# A minibinder interface with a DUF6883 domain

The target is a bacterial DUF6883 domain-containing protein.

Target sequence: MELPNAGSAIVTTDKLRAYLLSDAHPVGQYKALFFKNLGYDEADADILRQDLLNIAAEQEISDSQQSAYGTKYIVDGPVRTPSGNEVSIRTVWIVESGTSEPRLVTAYPI

Starting binder: SEKEEEVERLARELFPRAKEILELLGVEVDDEVLMNLIKDILRSFLMGRITKEFVKRLAEIKKKYGPYVLFVAYDTVYDGLEEYQ

None of these binders has been made or tested, so every structure and binding effect is a prediction.

## Helix 4 and its neighbours

Trial 1 applies F54->H/D75->A to the template, meaning the best design so far, here the starting binder. Its F54 rests on target H25 and P26, while D75, on helix 4, forms a salt bridge with target K31 and a hydrogen bond to T106. In this binder, the pair is predicted to reduce binding sharply. The variant has no reliable pose. Losing the aspartate's polar bonds is a plausible cause, though F54->H may contribute.

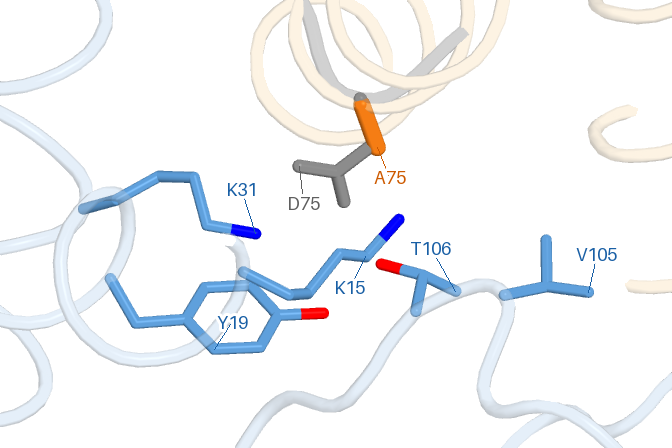
D75->A overlaid on the template's pose, with the old side chain gray, the new one orange, and target K15, Y19, K31 and T106 blue. Each close-up shows one of several predicted models, with close polar atoms joined by dashes; the text follows the consensus of the predictions, so the two can differ.

Trial 2 is Y74->E/D75->N. Binder Y74 lies against target H25, V27 and G28, beside the salt bridge from D75 to target K31. Per the model, binding moves far downward relative to the template. Again the binder cannot be placed with confidence. Removing an aromatic ring while neutralizing its neighbour probably undermines this stretch of helix 4.

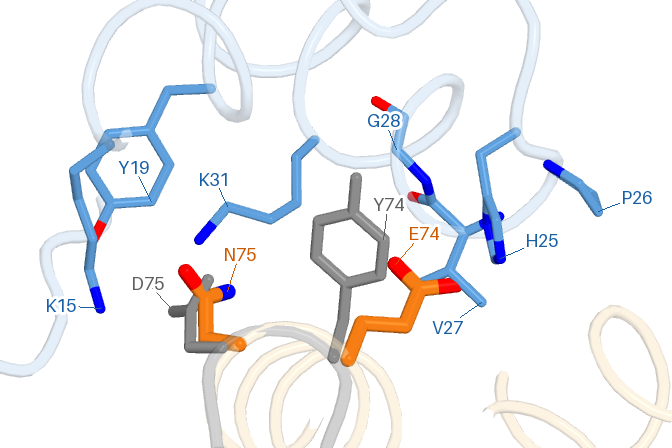
Y74->E/D75->N overlaid on the template's pose, near target Y19, H25, V27 and K31.

Trial 3 is L24->S/E82->N. Binder L24, on helix 1, touches target Q65, K72 and I74, whereas E82 has no steady partner. Consider this pair, which tends to worsen predicted binding. The serine reaches only target Q65, suggesting that it is too small and polar to cover the strand surface.

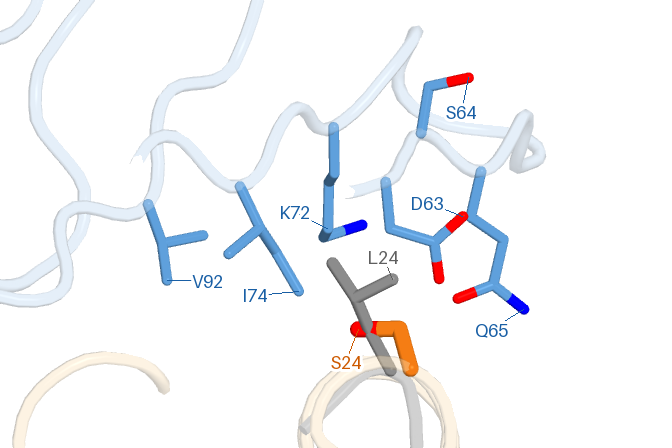
L24->S beside target Q65, K72 and I74.

Trial 4 is Y74->W/E83->R. Binder Y74 covers target H25, V27 and G28, and E83 sits near the like-charged target E96. In this binder, the mutations are predicted to boost binding greatly, and both enter the template. The tryptophan keeps the tyrosine's partners, adds target A18 and S22, and hydrogen bonds to the A18 backbone. The arginine forms a salt bridge with target E96, although it also approaches target R103. Fuller packing and better charge pairing could both help, and this trial does not separate them.

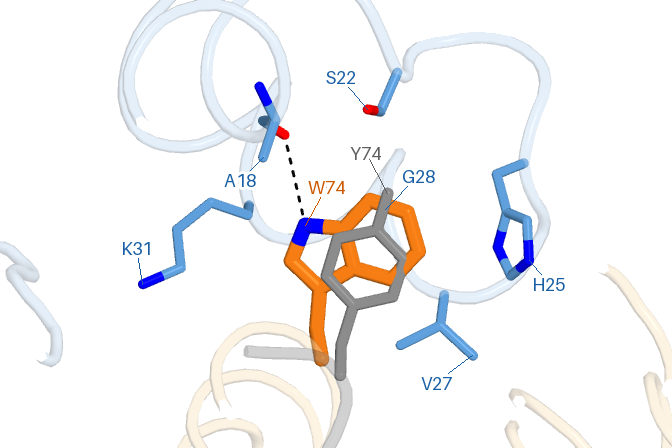
Y74->W among target A18, S22, H25, V27 and G28.

Trial 5 is R17->L/I41->L. Binder R17 leans on target Y69, and I41, on helix 2, on target V27. Per the model, binding after these mutations moves steeply downward. Both leucines keep those partners, but binder W74 loses target S22 and its bond to A18. The damage may therefore be indirect, since the contacts at the mutated sites do not explain it.

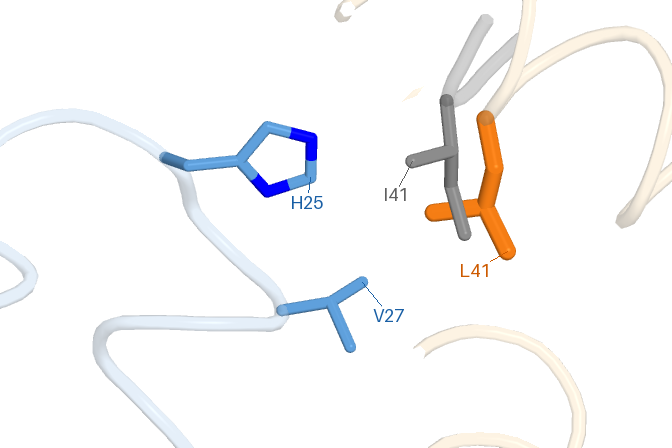
I41->L next to target H25 and V27.

Trial 6 is Y68->E/W74->Y. Binder Y68 touches target Y108, while W74 spans target A18, S22, H25, V27 and G28. Consider this combination, which tends to worsen computed binding. The glutamate still meets target Y108, but the tyrosine gives up A18 and S22. That fits a benefit from the larger indole ring and its hydrogen-bonding NH, although Y68->E may carry its own cost.

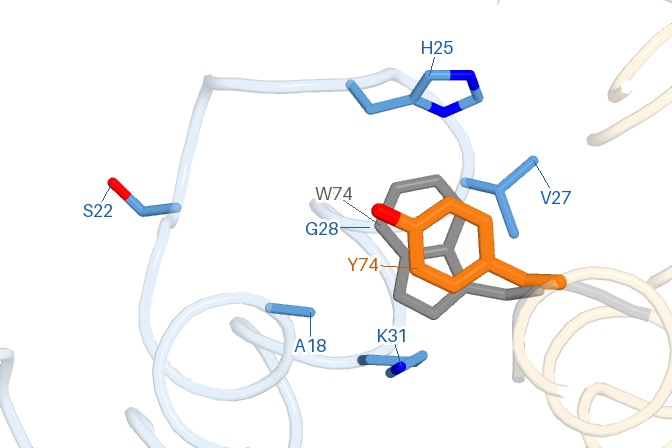
W74->Y among target A18, S22, H25 and V27.

## Helix 1 against the target's strands

Trial 7 is L24->Q/F71->I. Binder L24 now covers target D63, S64, Q65, K72 and I74, and F71 sits among target Y30, K31, F34 and Y108. In this binder, the pair is expected to reduce binding severely. The glutamine gains a hydrogen bond to target D63, the isoleucine loses target Y30, and binder W74 and D75 each drop a hydrogen bond. The new polar contact apparently cannot make up for these losses.

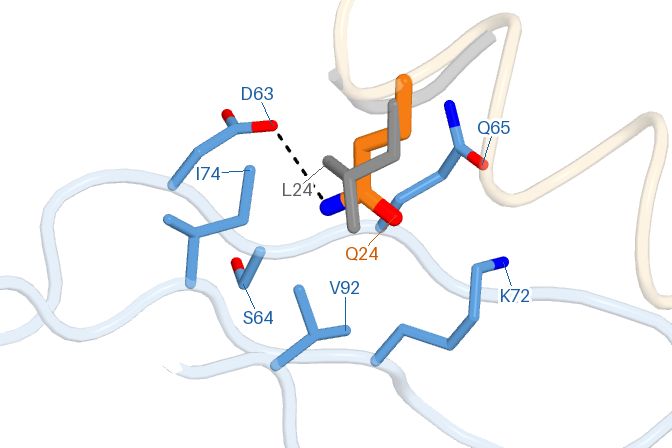
L24->Q beside target D63, Q65, K72 and I74.

Trial 8 is L24->M/L25->W. Binder L24 covers that same strand patch, and L25 touches target I74 and Y108. Modelled binding moves far below the template's. Yet the methionine keeps most of its predecessor's partners, and the tryptophan adds target R90, V92 and T106. Binder E20 loses its backbone hydrogen bond to target Q65, so the added bulk may unseat helix 1.

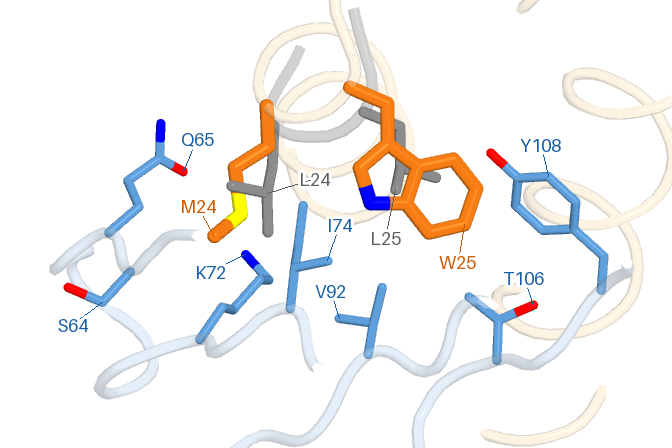
L24->M/L25->W against target Q65, K72, I74, V92 and Y108.

Trial 9 is R17->I/I21->Y. Binder R17 touches target Y69, and I21 rests on target K72 and V105. Consider these mutations, which together tend to worsen predicted binding. Those contacts survive and the tyrosine adds target V92, but binder E20 loses its bond to target Q65 and L24 leaves target D63. A larger ring beneath helix 1 may again be shifting it.

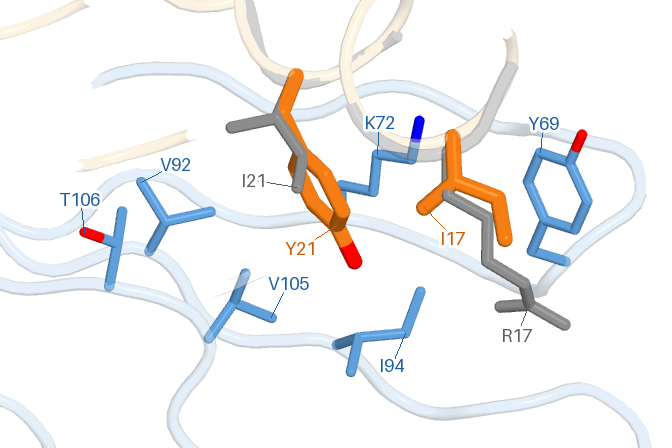
R17->I/I21->Y near target Y69, K72, V92 and V105.

## Around the target's Y19 and V27

Trial 10 is W74->T/D75->W. Binder W74 lies between target A18 and G28, while D75 pairs with target K15 and K31 and hydrogen bonds to Y19 and T106. In this binder, the change is predicted to reduce binding greatly. The threonine touches only target V27 and K31. The new tryptophan contacts target Y19, L20 and L104 through T106, even bonding to the backbone, but it cannot form salt bridges. Its packing probably fails to replace the lost charge and the ring at 74.

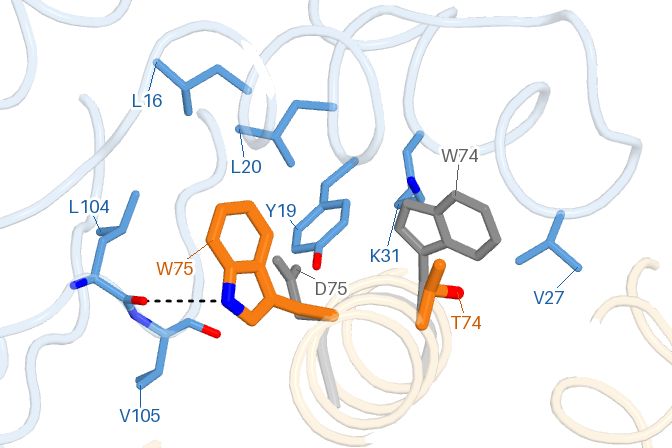
W74->T/D75->W among target Y19, L20, V27, K31, L104 and V105.

Trial 11 is I41->W/V55->M. Binder I41 meets target V27, and V55 only grazes target P26. Per the model, binding moves downward relative to the template. The tryptophan gains no partner, and the methionine has no steady contact. Binder W74 loses target S22 and its bond to A18, which suggests crowding around target V27.

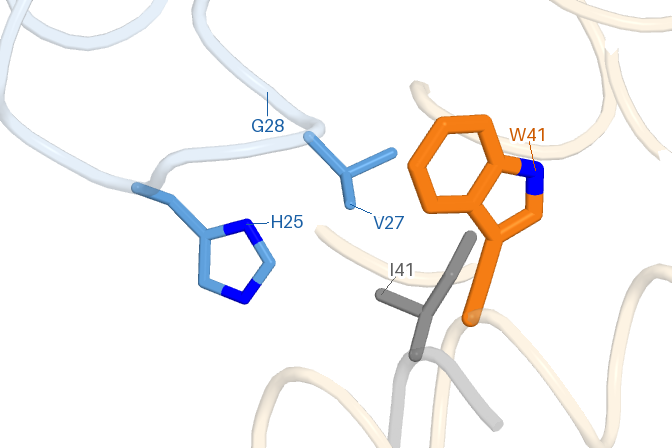
I41->W beside target H25, V27 and G28.

Trial 12 is I41->F/W74->M. Both old residues touch target V27, with binder W74 extending to target A18 and S22. Consider this pair, which tends to worsen modelled binding by a wide margin. The phenylalanine adds target H25, but the methionine retains only V27. A slender, flexible side chain seems a poor substitute for the broad indole.

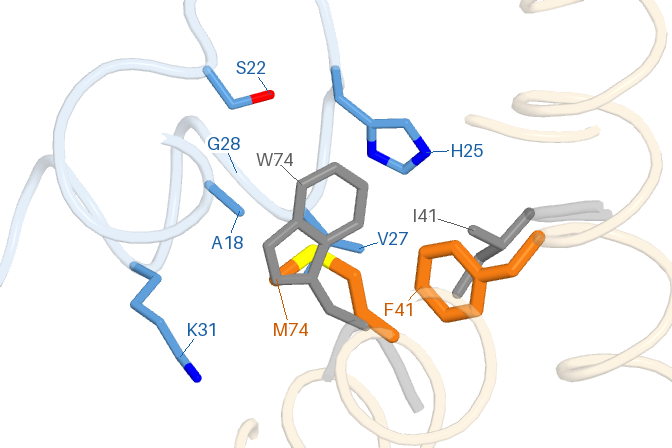
I41->F/W74->M near target A18, S22, H25 and V27.

## Beside the target's Y108 and Y69

Trial 13 is F45->L/Y68->R. Binder F45 just brushes target H25, and Y68 lies against target Y108. In this binder, the pair is predicted to boost binding, and both mutations join the template. Each new residue keeps the same partner, and binder D75 adds a contact with target V105. Arginine can stack favourably on an aromatic ring, but the contacts do not clearly explain the gain.

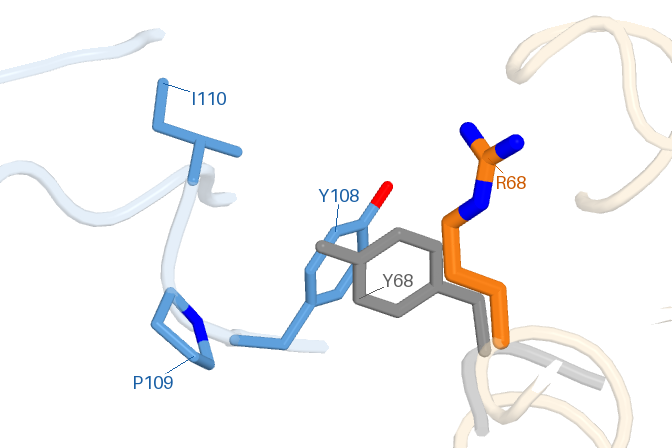
Y68->R beside target Y108, P109 and I110.

Trial 14 is E20->D/R68->P. Binder E20 hydrogen bonds to target Q65 and S67, touches Y69 and forms a salt bridge with K72. Binder R68 rests on target Y108. Per the model, binding moves sharply downward. The aspartate keeps only the backbone bond to target Q65. The proline still touches target Y108, but binder W74 loses its bond to target A18. Either the shorter acid or proline's constraint on helix 4 could be responsible.

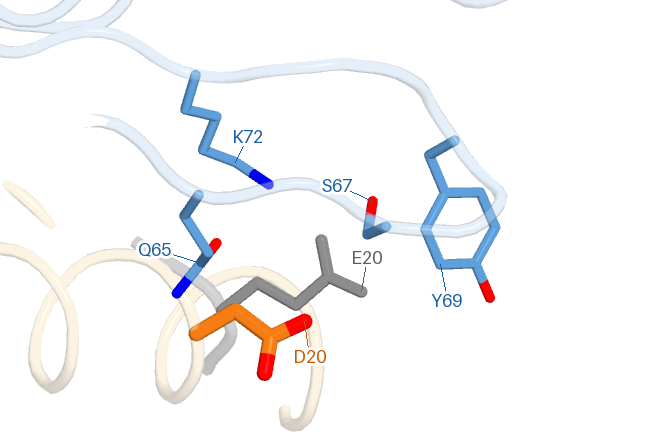
E20->D facing target Q65, S67, Y69 and K72.

Trial 15 is E20->W/I50->A. Binder E20 holds its polar links to target Q65, S67 and K72, and I50, in a loop, touches target P26. Consider this change, which tends to worsen predicted binding greatly. The alanine keeps its partner, and the tryptophan spreads widely over the target but lacks the S67 bond and K72 salt bridge. Binder L24 also loses target D63 and Q65. Added surface seems not to compensate for specific polar pairing.

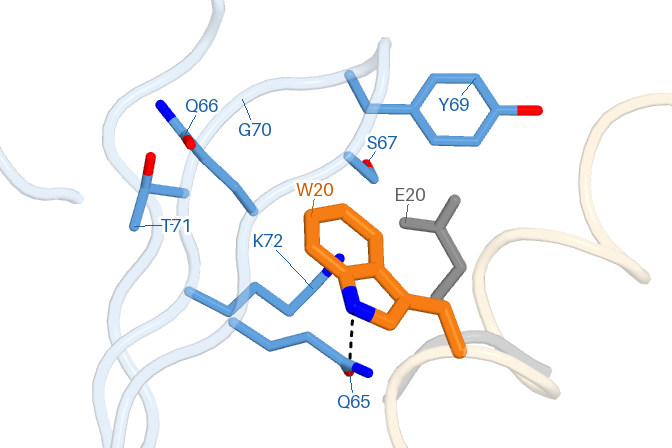
E20->W across target Q65, S67, Y69 and K72.

## Helix 4 near the target's A18

Trial 16 is W74->Y/R83->E, restoring two starting residues. Binder W74 bonds to the target's A18 backbone, and R83 pairs with target E96. In this binder, the reversal is predicted to reduce binding sharply. The tyrosine loses target A18 and S22, and the glutamate again faces a like charge. This mirrors trial 4 and supports the pair without dividing the credit.

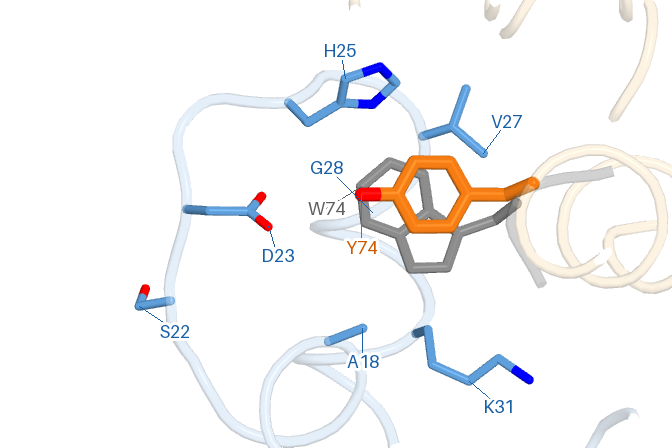
W74->Y with target A18, S22, H25, V27 and G28.

Trial 17 is K62->F/Y78->M. Binder K62 touches target Y30, and Y78 touches target D14 and A18. Per the model, binding moves neither appreciably up nor down, so the template stays. The phenylalanine keeps target Y30 and the methionine keeps A18, suggesting that simple packing suffices at both sites.

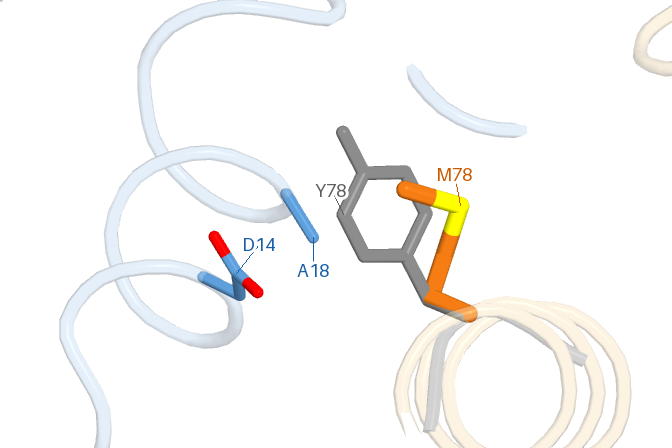
Y78->M beside target D14 and A18.

Trial 18 is K62->Y/D75->L. Binder K62 meets target Y30, while D75 bonds with target K15, K31, Y19 and T106. Consider this pair, which tends to worsen computed binding severely. The tyrosine keeps its partner, and the leucine still touches target Y19, V105 and T106, but all the aspartate's polar bonds disappear. Since position 62 accepts an aromatic ring in trial 17, D75->L is the likelier cause.

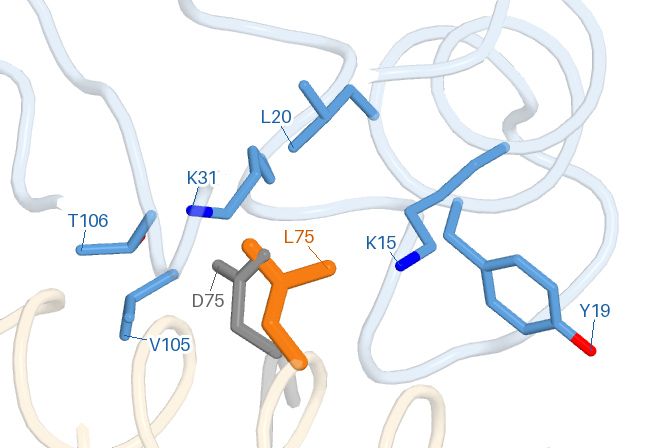
D75->L among target K15, Y19, K31 and T106.

Trial 19 is E20->D/Y78->I. Binder E20 engages target Q65, S67, Y69 and K72, and Y78 lies on target D14 and A18. In this binder, the pair does not noticeably alter predicted binding, and the template is kept. The isoleucine retains target A18, and this time the aspartate preserves the S67 hydrogen bond and K72 salt bridge. The shorter acid can apparently serve, which points toward R68->P as the main problem in trial 14.

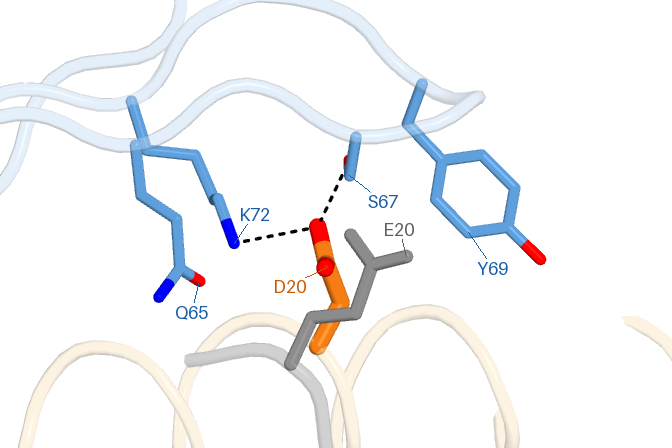
E20->D with target Q65, S67, Y69 and K72.

## The whole interface

The best design carries F45->L/Y68->R/Y74->W/E83->R, from trials 4 and 13. It is predicted to bind far better than the start, with a confidently modelled interface.

Final binder: SEKEEEVERLARELFPRAKEILELLGVEVDDEVLMNLIKDILRSLLMGRITKEFVKRLAEIKKKYGPRVLFVAWDTVYDGLERYQ

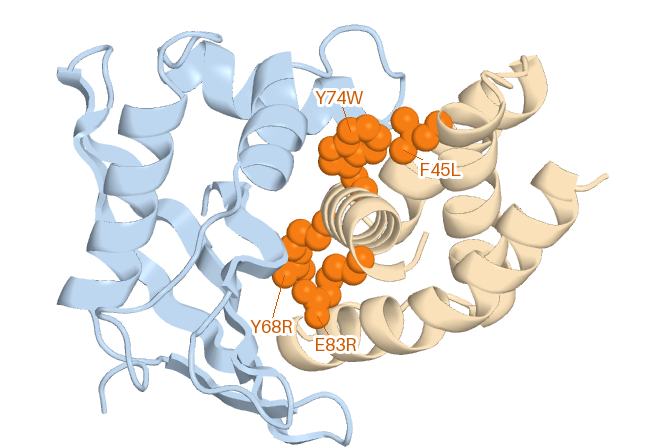
The final complex, with the target pale blue, the binder pale orange, and side chains that differ from the start as orange spheres.

The predictions favor a binder anchored by helix 4. Position 75 suits an aspartate that pairs with target K15 and K31 and bonds to Y19 and T106. Tryptophan at 74, reaching from target A18 to V27, is favored together with arginine at 83 opposite target E96. Arginine at 68 and leucine at 45 are likewise supported only as a pair. Phenylalanine at 71 appears worth keeping, while positions 62 and 78 tolerate other hydrophobic side chains.

On helix 1, the predictions favor an acid at 20 for target S67 and K72, and medium aliphatic residues at 21, 24 and 25 against the strands. On helix 2, they favor keeping isoleucine at 41 beside target V27. Although the evidence comes from paired mutations, it argues against bulky aromatics at these sites, polar residues at 24, proline at 68, smaller residues at 74 and loss of the charge at 75. Extra contacts are not expected to help when they displace the hydrogen bonds and salt bridges already in place.